The target is the nucleoside triphosphatase NudI from Streptococcus: MTYLSHFGVYGICIKDGKLLCVRKNRGPYKGRYDLPGGSQEPGESLLETLERELKEETGFELKVSSHNRIFDTFVKAKGEQETVHHIFAVYDIEINDVPIQKLASHLETGEMNDSKGVEWIDLDQLTPQNASPLILKLLDPHLKASYFLDWEILSEG

The starting design is an 87-residue minibinder: GYNRRVARRFQNALRAIRSGIMSDVRQREAFIERMIELLEEEIRRFDRGEDDDGDEGREEYRELWLRQLEELREELRLAREERRRQQ

Computed backbone of the complex, before any changes:
Amino acid sequence: MTYLSHFGVYGICIKDGKLLCVRKNRGPYKGRYDLPGGSQEPGESLLETLERELKEETGFELKVSSHNRIFDTFVKAKGEQETVHHIFAVYDIEINDVPIQKLASHLETGEMNDSKGVEWIDLDQLTPQNASPLILKLLDPHLKASYFLDWEILSEG
Amino acid sequence: GYNRRVARRFQNALRAIRSGIMSDVRQREAFIERMIELLEEEIRRFDRGEDDDGDEGREEYRELWLRQLEELREELRLAREERRRQQ
Repeated sequence: MTYLSHFGVYGICIKDGKLLCVRKNRGPYKGRYDLPGGSQEPGESLLETLERELKEETGFELKVSSHNRIFDTFVKAKGEQETVHHIFAVYDIEINDVPIQKLASHLETGEMNDSKGVEWIDLDQLTPQNASPLILKLLDPHLKASYFLDWEILSEG
Repeated sequence: GYNRRVARRFQNALRAIRSGIMSDVRQREAFIERMIELLEEEIRRFDRGEDDDGDEGREEYRELWLRQLEELREELRLAREERRRQQ
């Protein structure tokens, strides 16, 4: 049994009952909604990581952050050899009202990213079939850490 | 069918409300109010014969939706109480 560890920093931004999401375009969560965020670069604090990832993935600037909390889960995608121990640092966040659209568009040429774009998703439309393990854990905090050990990788439609 | 998707939608809404993901009580209250309006509209559409899955199980879905509506109304009352305590 092979384990990998992944630590990431993510933000919950809710406006008018909609969750700010990014859609993954590669990896084990391809095609699913996920929170903006990701792994730290060397020398970054948690909030520096979140600010950078938010801007890169969405074009929005971080305005307010609060309520840092940490939780984890184990994910083993069907047919994969590794089990990933995901550790999530999550903040409640507010963003600036005016998006910086230029930052989001400059990645379209020659650079790869792991998202399909920014979407505001109604909370009542998030399901086990369309959301990442992180979002599902937030929507059901009592889920066991092992709940995702046979995770289904969605095919690109 | 359609009736099952409606029930699932509002069960997902209740889950989100109860999860604490909407930490801002005013945002949570507004979301609940909107969900109540939408479910009441679905029940009216159902009672007019719109979007019918057929006759089988029709009353069971209506009963389920009425229970979900009562749960949403309870969550609204709790959210309003919480907001008043914060002010």

The site on NudI combines a hydrophobic patch, formed by I12, I14, L123 and L139, with nearby acidic residues, including D92 and D124. The binder meets it with its first two helices and the loop between them. Every structure and outcome described here is a computational prediction, not a measurement. Each design makes one replacement in the template, the best binder so far.

What does Q27R do in the binder's second helix? It is predicted to impair binding severely. The template's glutamine hydrogen-bonds to the backbone of target I14, whereas the arginine design cannot be placed on the target with confidence. A longer, charged side chain may be unable to reproduce that bond.

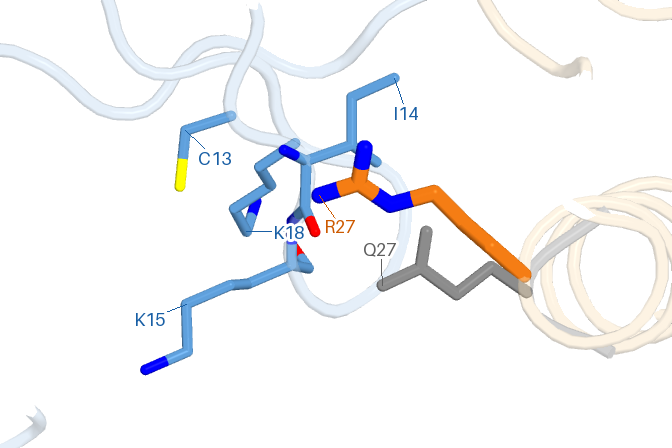
Q27R is laid onto the template's pose near target I14, K15 and K18, with the old side chain gray, the new one orange and target residues blue. In every panel, a dashed line is a polar contact in that particular model; the text follows the consensus of the predictions, so the two can differ.

How does R15F fare in the first helix? This design underperforms badly in silico. Arginine rests against target L139, but phenylalanine yields no reliable model of the complex. Although a ring might seem a natural partner for leucine, the position may need arginine's flexibility or polar tip.

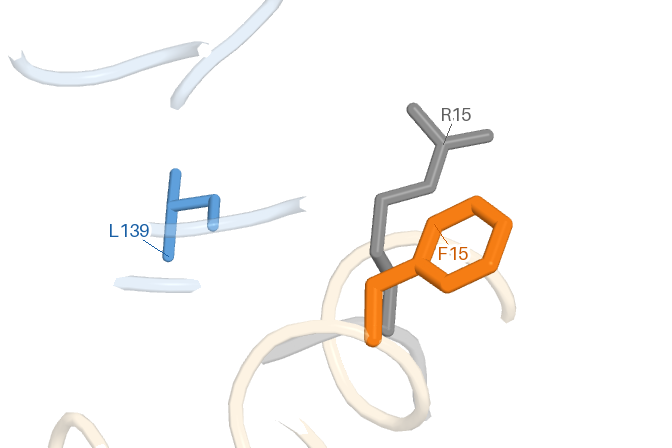
R15F is shown beside target L139.

What follows from R9Q, earlier in the same helix? The replacement is predicted to be harmful. Arginine packs against target D124 and forms a salt bridge with it. Glutamine keeps the packing but offers only a neutral hydrogen bond, which suggests that the positive charge matters.

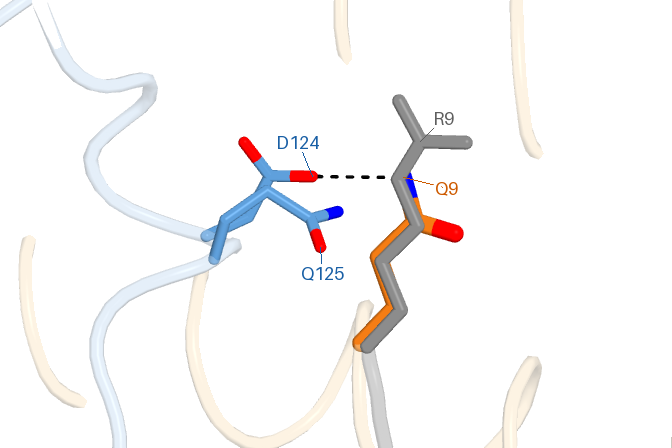
R9Q is shown with target D124 and Q125.

And I21F, in the connecting loop? Predicted binding suffers greatly. Isoleucine nestles among target I12, I14, L123 and L139, while the phenylalanine design finds no convincing position. The ring is just as hydrophobic, but probably too bulky for this space.

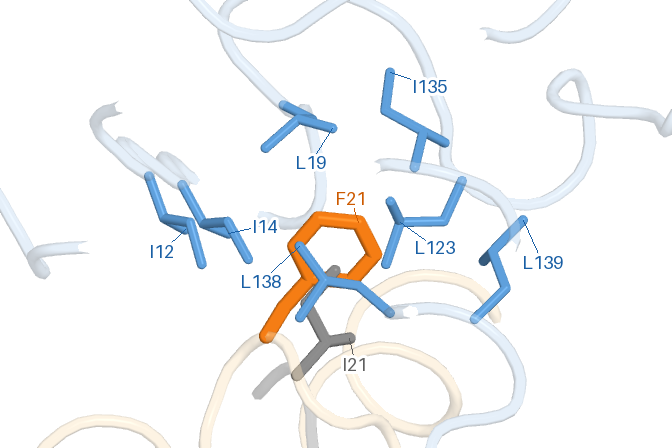
I21F is shown among target residues including I12, I14, L123 and L139.

What is the effect of F31M in the second helix? It is predicted to be harmless but brings no clear gain, so the template stays. Phenylalanine lies against target G17 and L123, and methionine keeps only the L123 contact. A flexible hydrophobic chain appears to be an adequate stand-in for the ring.

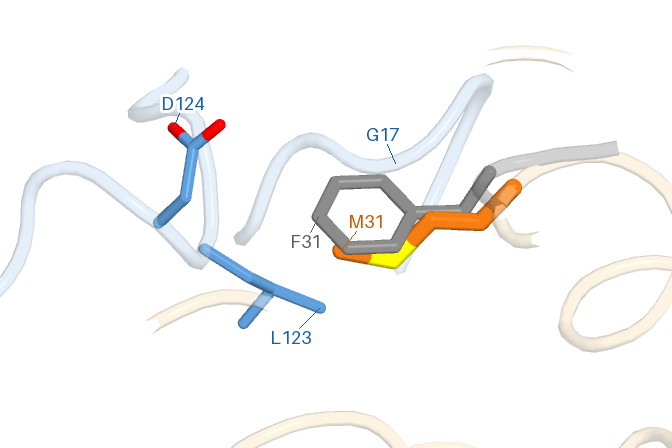
F31M is shown with target G17, L123 and D124.

How does S19Y perform, at the end of the first helix? It underperforms in silico by a wide margin. The small serine sits against target L139, and with tyrosine the binder's placement becomes uncertain. There may be too little room for a ring.

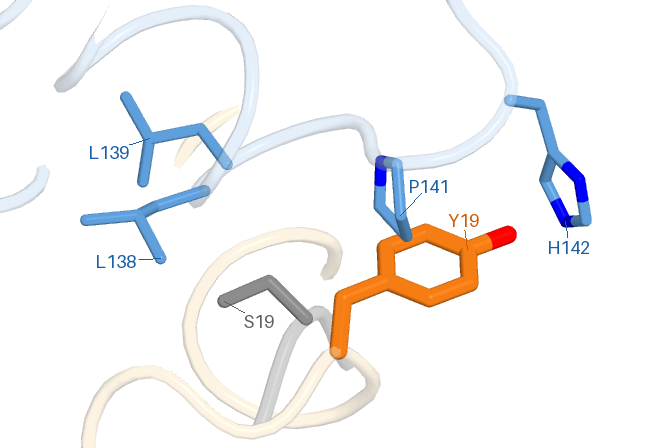
S19Y is shown near target L138, L139, P141 and H142.

What about S19D at the same position? This too is predicted to be very harmful. Serine's contact with target L139 gives way to a complex that cannot be modelled dependably. Aspartate is only modestly larger, but its charge is probably costly against a hydrophobic side chain.

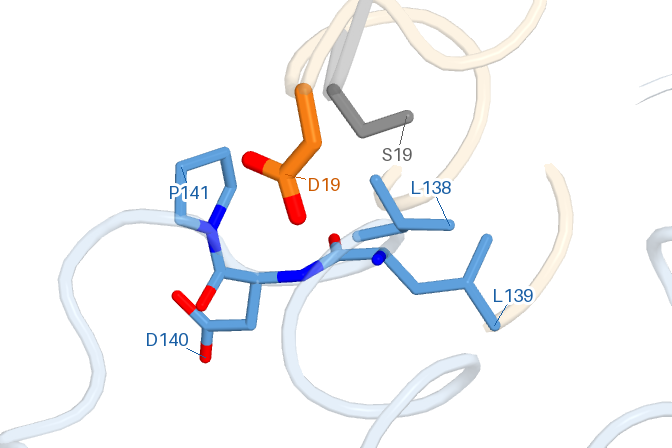
S19D is laid onto the template's pose beside target L138, L139, D140 and P141.

What comes of M35L in the second helix? It is predicted to impair binding. Methionine packs against target D124, which leucine only grazes. The shorter, branched side chain seems to lack the reach.

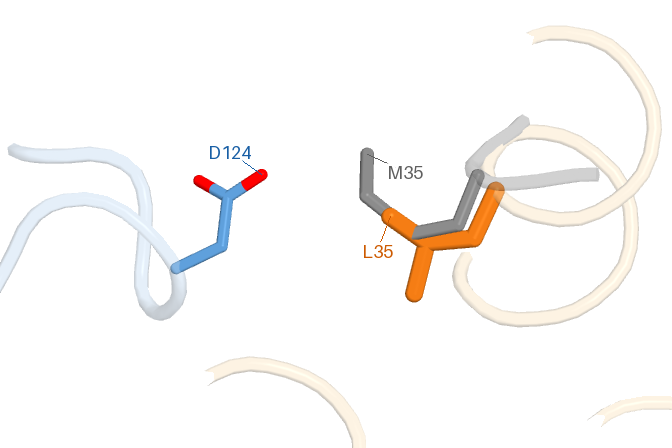
M35L is shown opposite target D124.

How does Q27E compare with the template? It underperforms in silico. Glutamine's hydrogen bond to the backbone of target I14 is exchanged for one to the backbone of target D16, which brings two negative charges close together. Repulsion is a likely cause, and with neither charge faring well here, the neutral amide seems the better fit.

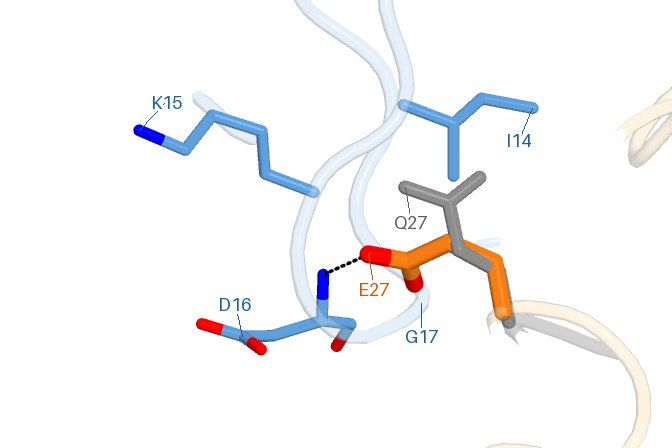
Q27E is shown alongside target I14, K15, D16 and G17.

What happens with A13G in the first helix? Predicted binding is essentially unchanged, and the template is kept. Alanine and glycine both make only glancing contact with target D124, so the lost methyl group probably contributes little to the interface.

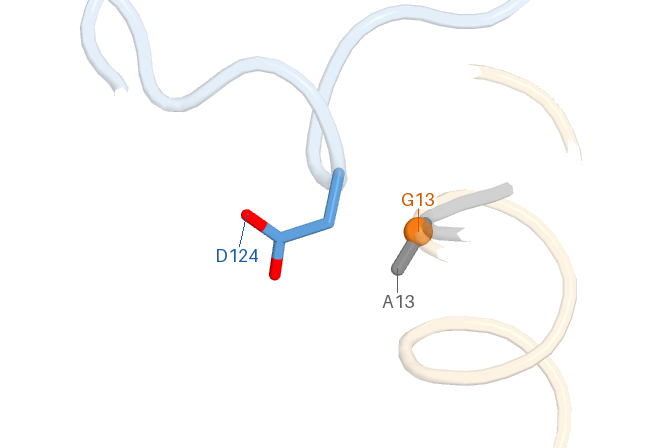
A13G is shown near target D124.

What does I21D do in the loop? The replacement is predicted to be highly harmful. Isoleucine's packing with target I12, I14, L123 and L139 is at stake, and no trustworthy complex emerges with aspartate. Burying a charge there would be costly, so together with I21F this suggests that both shape and hydrophobicity count.

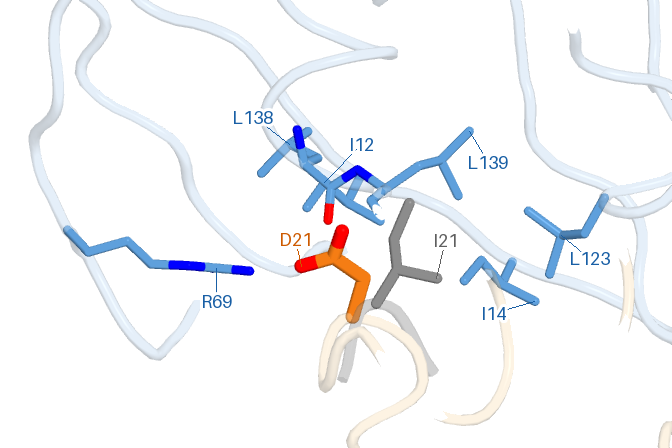
I21D is laid onto the template's pose among target residues including I12, I14, L123 and L139.

How does S19L fare in the first helix? It is predicted to impair binding sharply. Leucine could in principle pack against target L139 as serine does, yet the design has no well-defined placement. Aromatic, acidic and aliphatic replacements all do poorly here, and all are larger than serine, which points to a tight space.

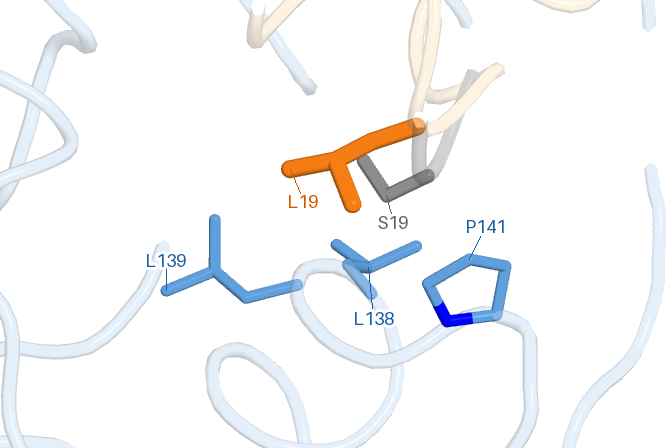
S19L is shown with target L138, L139 and P141.

What follows from F31Y in the second helix? This design outperforms the template in silico and takes its place. The ring still lies against target G17, and although it gives up target L123, the added hydroxyl hydrogen-bonds to the backbone of target D124. Elsewhere, binder A16 now packs against target L123, while binder M35 draws away from target D124. The new hydrogen bond plausibly explains the gain, though these shifts may contribute.

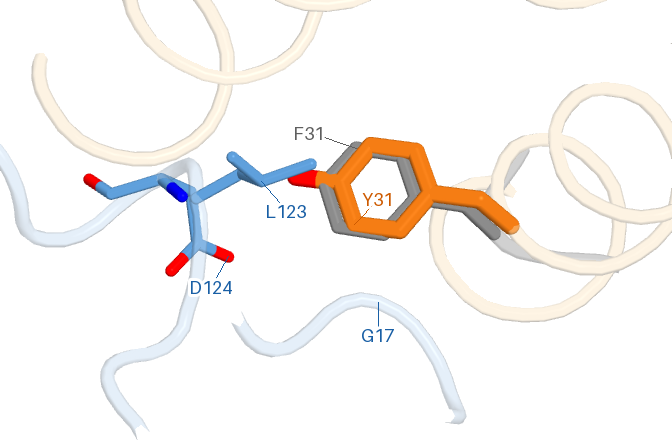
F31Y is shown with target G17, L123 and D124.

What is the effect of Y31E on this template? It is predicted to be very harmful. The binder adopts a different pose, without tyrosine's ring packing or its bond to the backbone of target D124. Glutamate instead lies against target K15 and hydrogen-bonds to the backbone of target D16 and G17, close to the negative charge of D16. The new bonds apparently cannot offset the lost ring and likely repulsion.

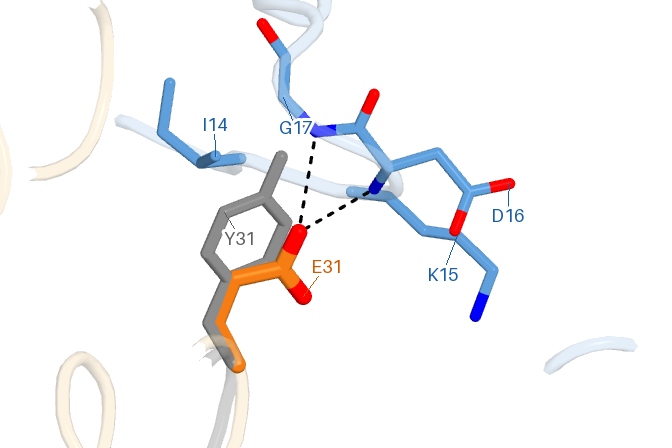
Y31E is shown near target I14, K15, D16 and G17, with the old binder laid onto the new pose.

And Y31I at the same position? It underperforms heavily in silico. Tyrosine spans target G17 and the D124 backbone, whereas isoleucine leaves the binding arrangement unresolved. Since methionine could stand in for phenylalanine, the trouble is probably isoleucine's short, branched shape more than the absence of a ring.

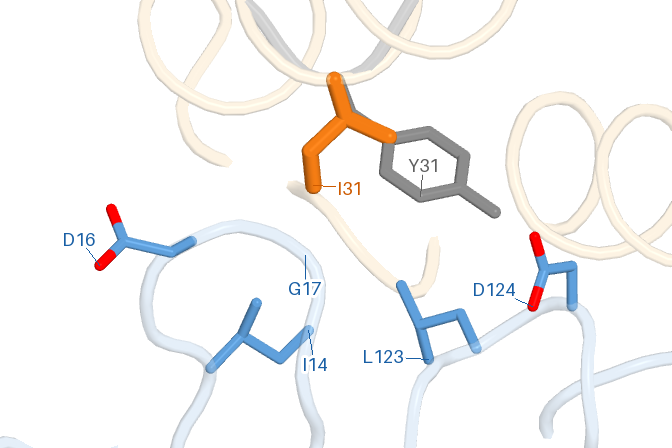
Y31I is laid onto the template's pose near target residues including G17, L123 and D124.

What comes of M35K in the second helix? It is predicted to improve binding, and the design becomes the template. Methionine only brushes target D124 in the Y31 template, whereas lysine forms salt bridges with both target D122 and D124. Binder Y31 also gains a hydrogen bond to target D122, while binder I21 loses contact with target I14. A long, positive side chain seems well matched to this acidic pair.

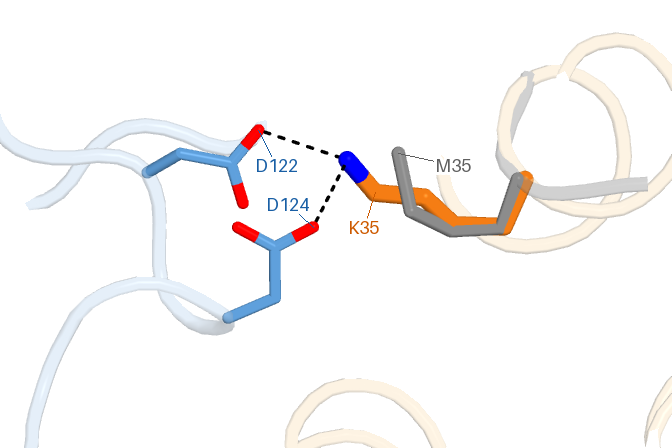
M35K is shown with target D122 and D124.

Which design is best overall? It is F31Y/M35K, which far outperforms the starting design in silico and has a confidently predicted interface: GYNRRVARRFQNALRAIRSGIMSDVRQREAYIERKIELLEEEIRRFDRGEDDDGDEGREEYRELWLRQLEELREELRLAREERRRQQ

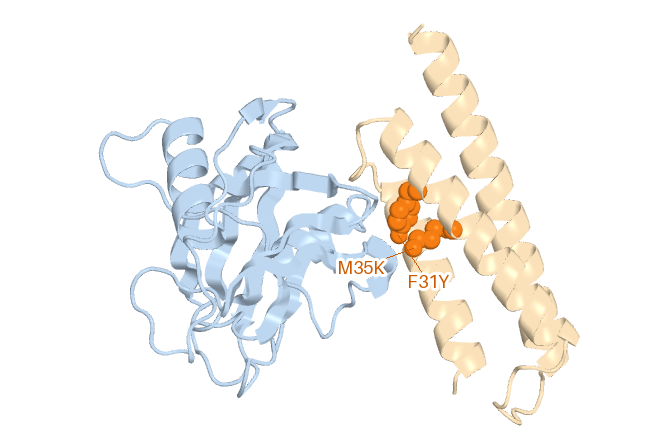
The whole final complex is shown with the target pale blue, the binder pale orange and the side chains of Y31 and K35 as orange spheres.

What, then, does this target want from a binder? The predictions favor a snug hydrophobic anchor flanked by polar contacts. Binder I21 fits against target I12, L123 and L139, with binder A16 and M22 adding packing on L123. Long, positive side chains suit the acidic edge, where binder R9 pairs with target D124 and binder K35 with both D122 and D124. At binder position 31, tyrosine does best, combining packing on target G17 with hydrogen bonds to target D122 and the D124 backbone.

The predictions also favor keeping the binder's small S19 and flexible R15 against target L139, and its neutral Q27 at the backbone of target I14. Binder N12 and S23 hydrogen-bond to the target's D124 backbone and D92, respectively, though neither is tested by replacement. The binder changes to avoid are a ring at 15 or 21, extra bulk at 19, an acid at 19, 21 or 31, either charge at 27, loss of the charge at 9, and shorter, branched side chains at 31 or 35.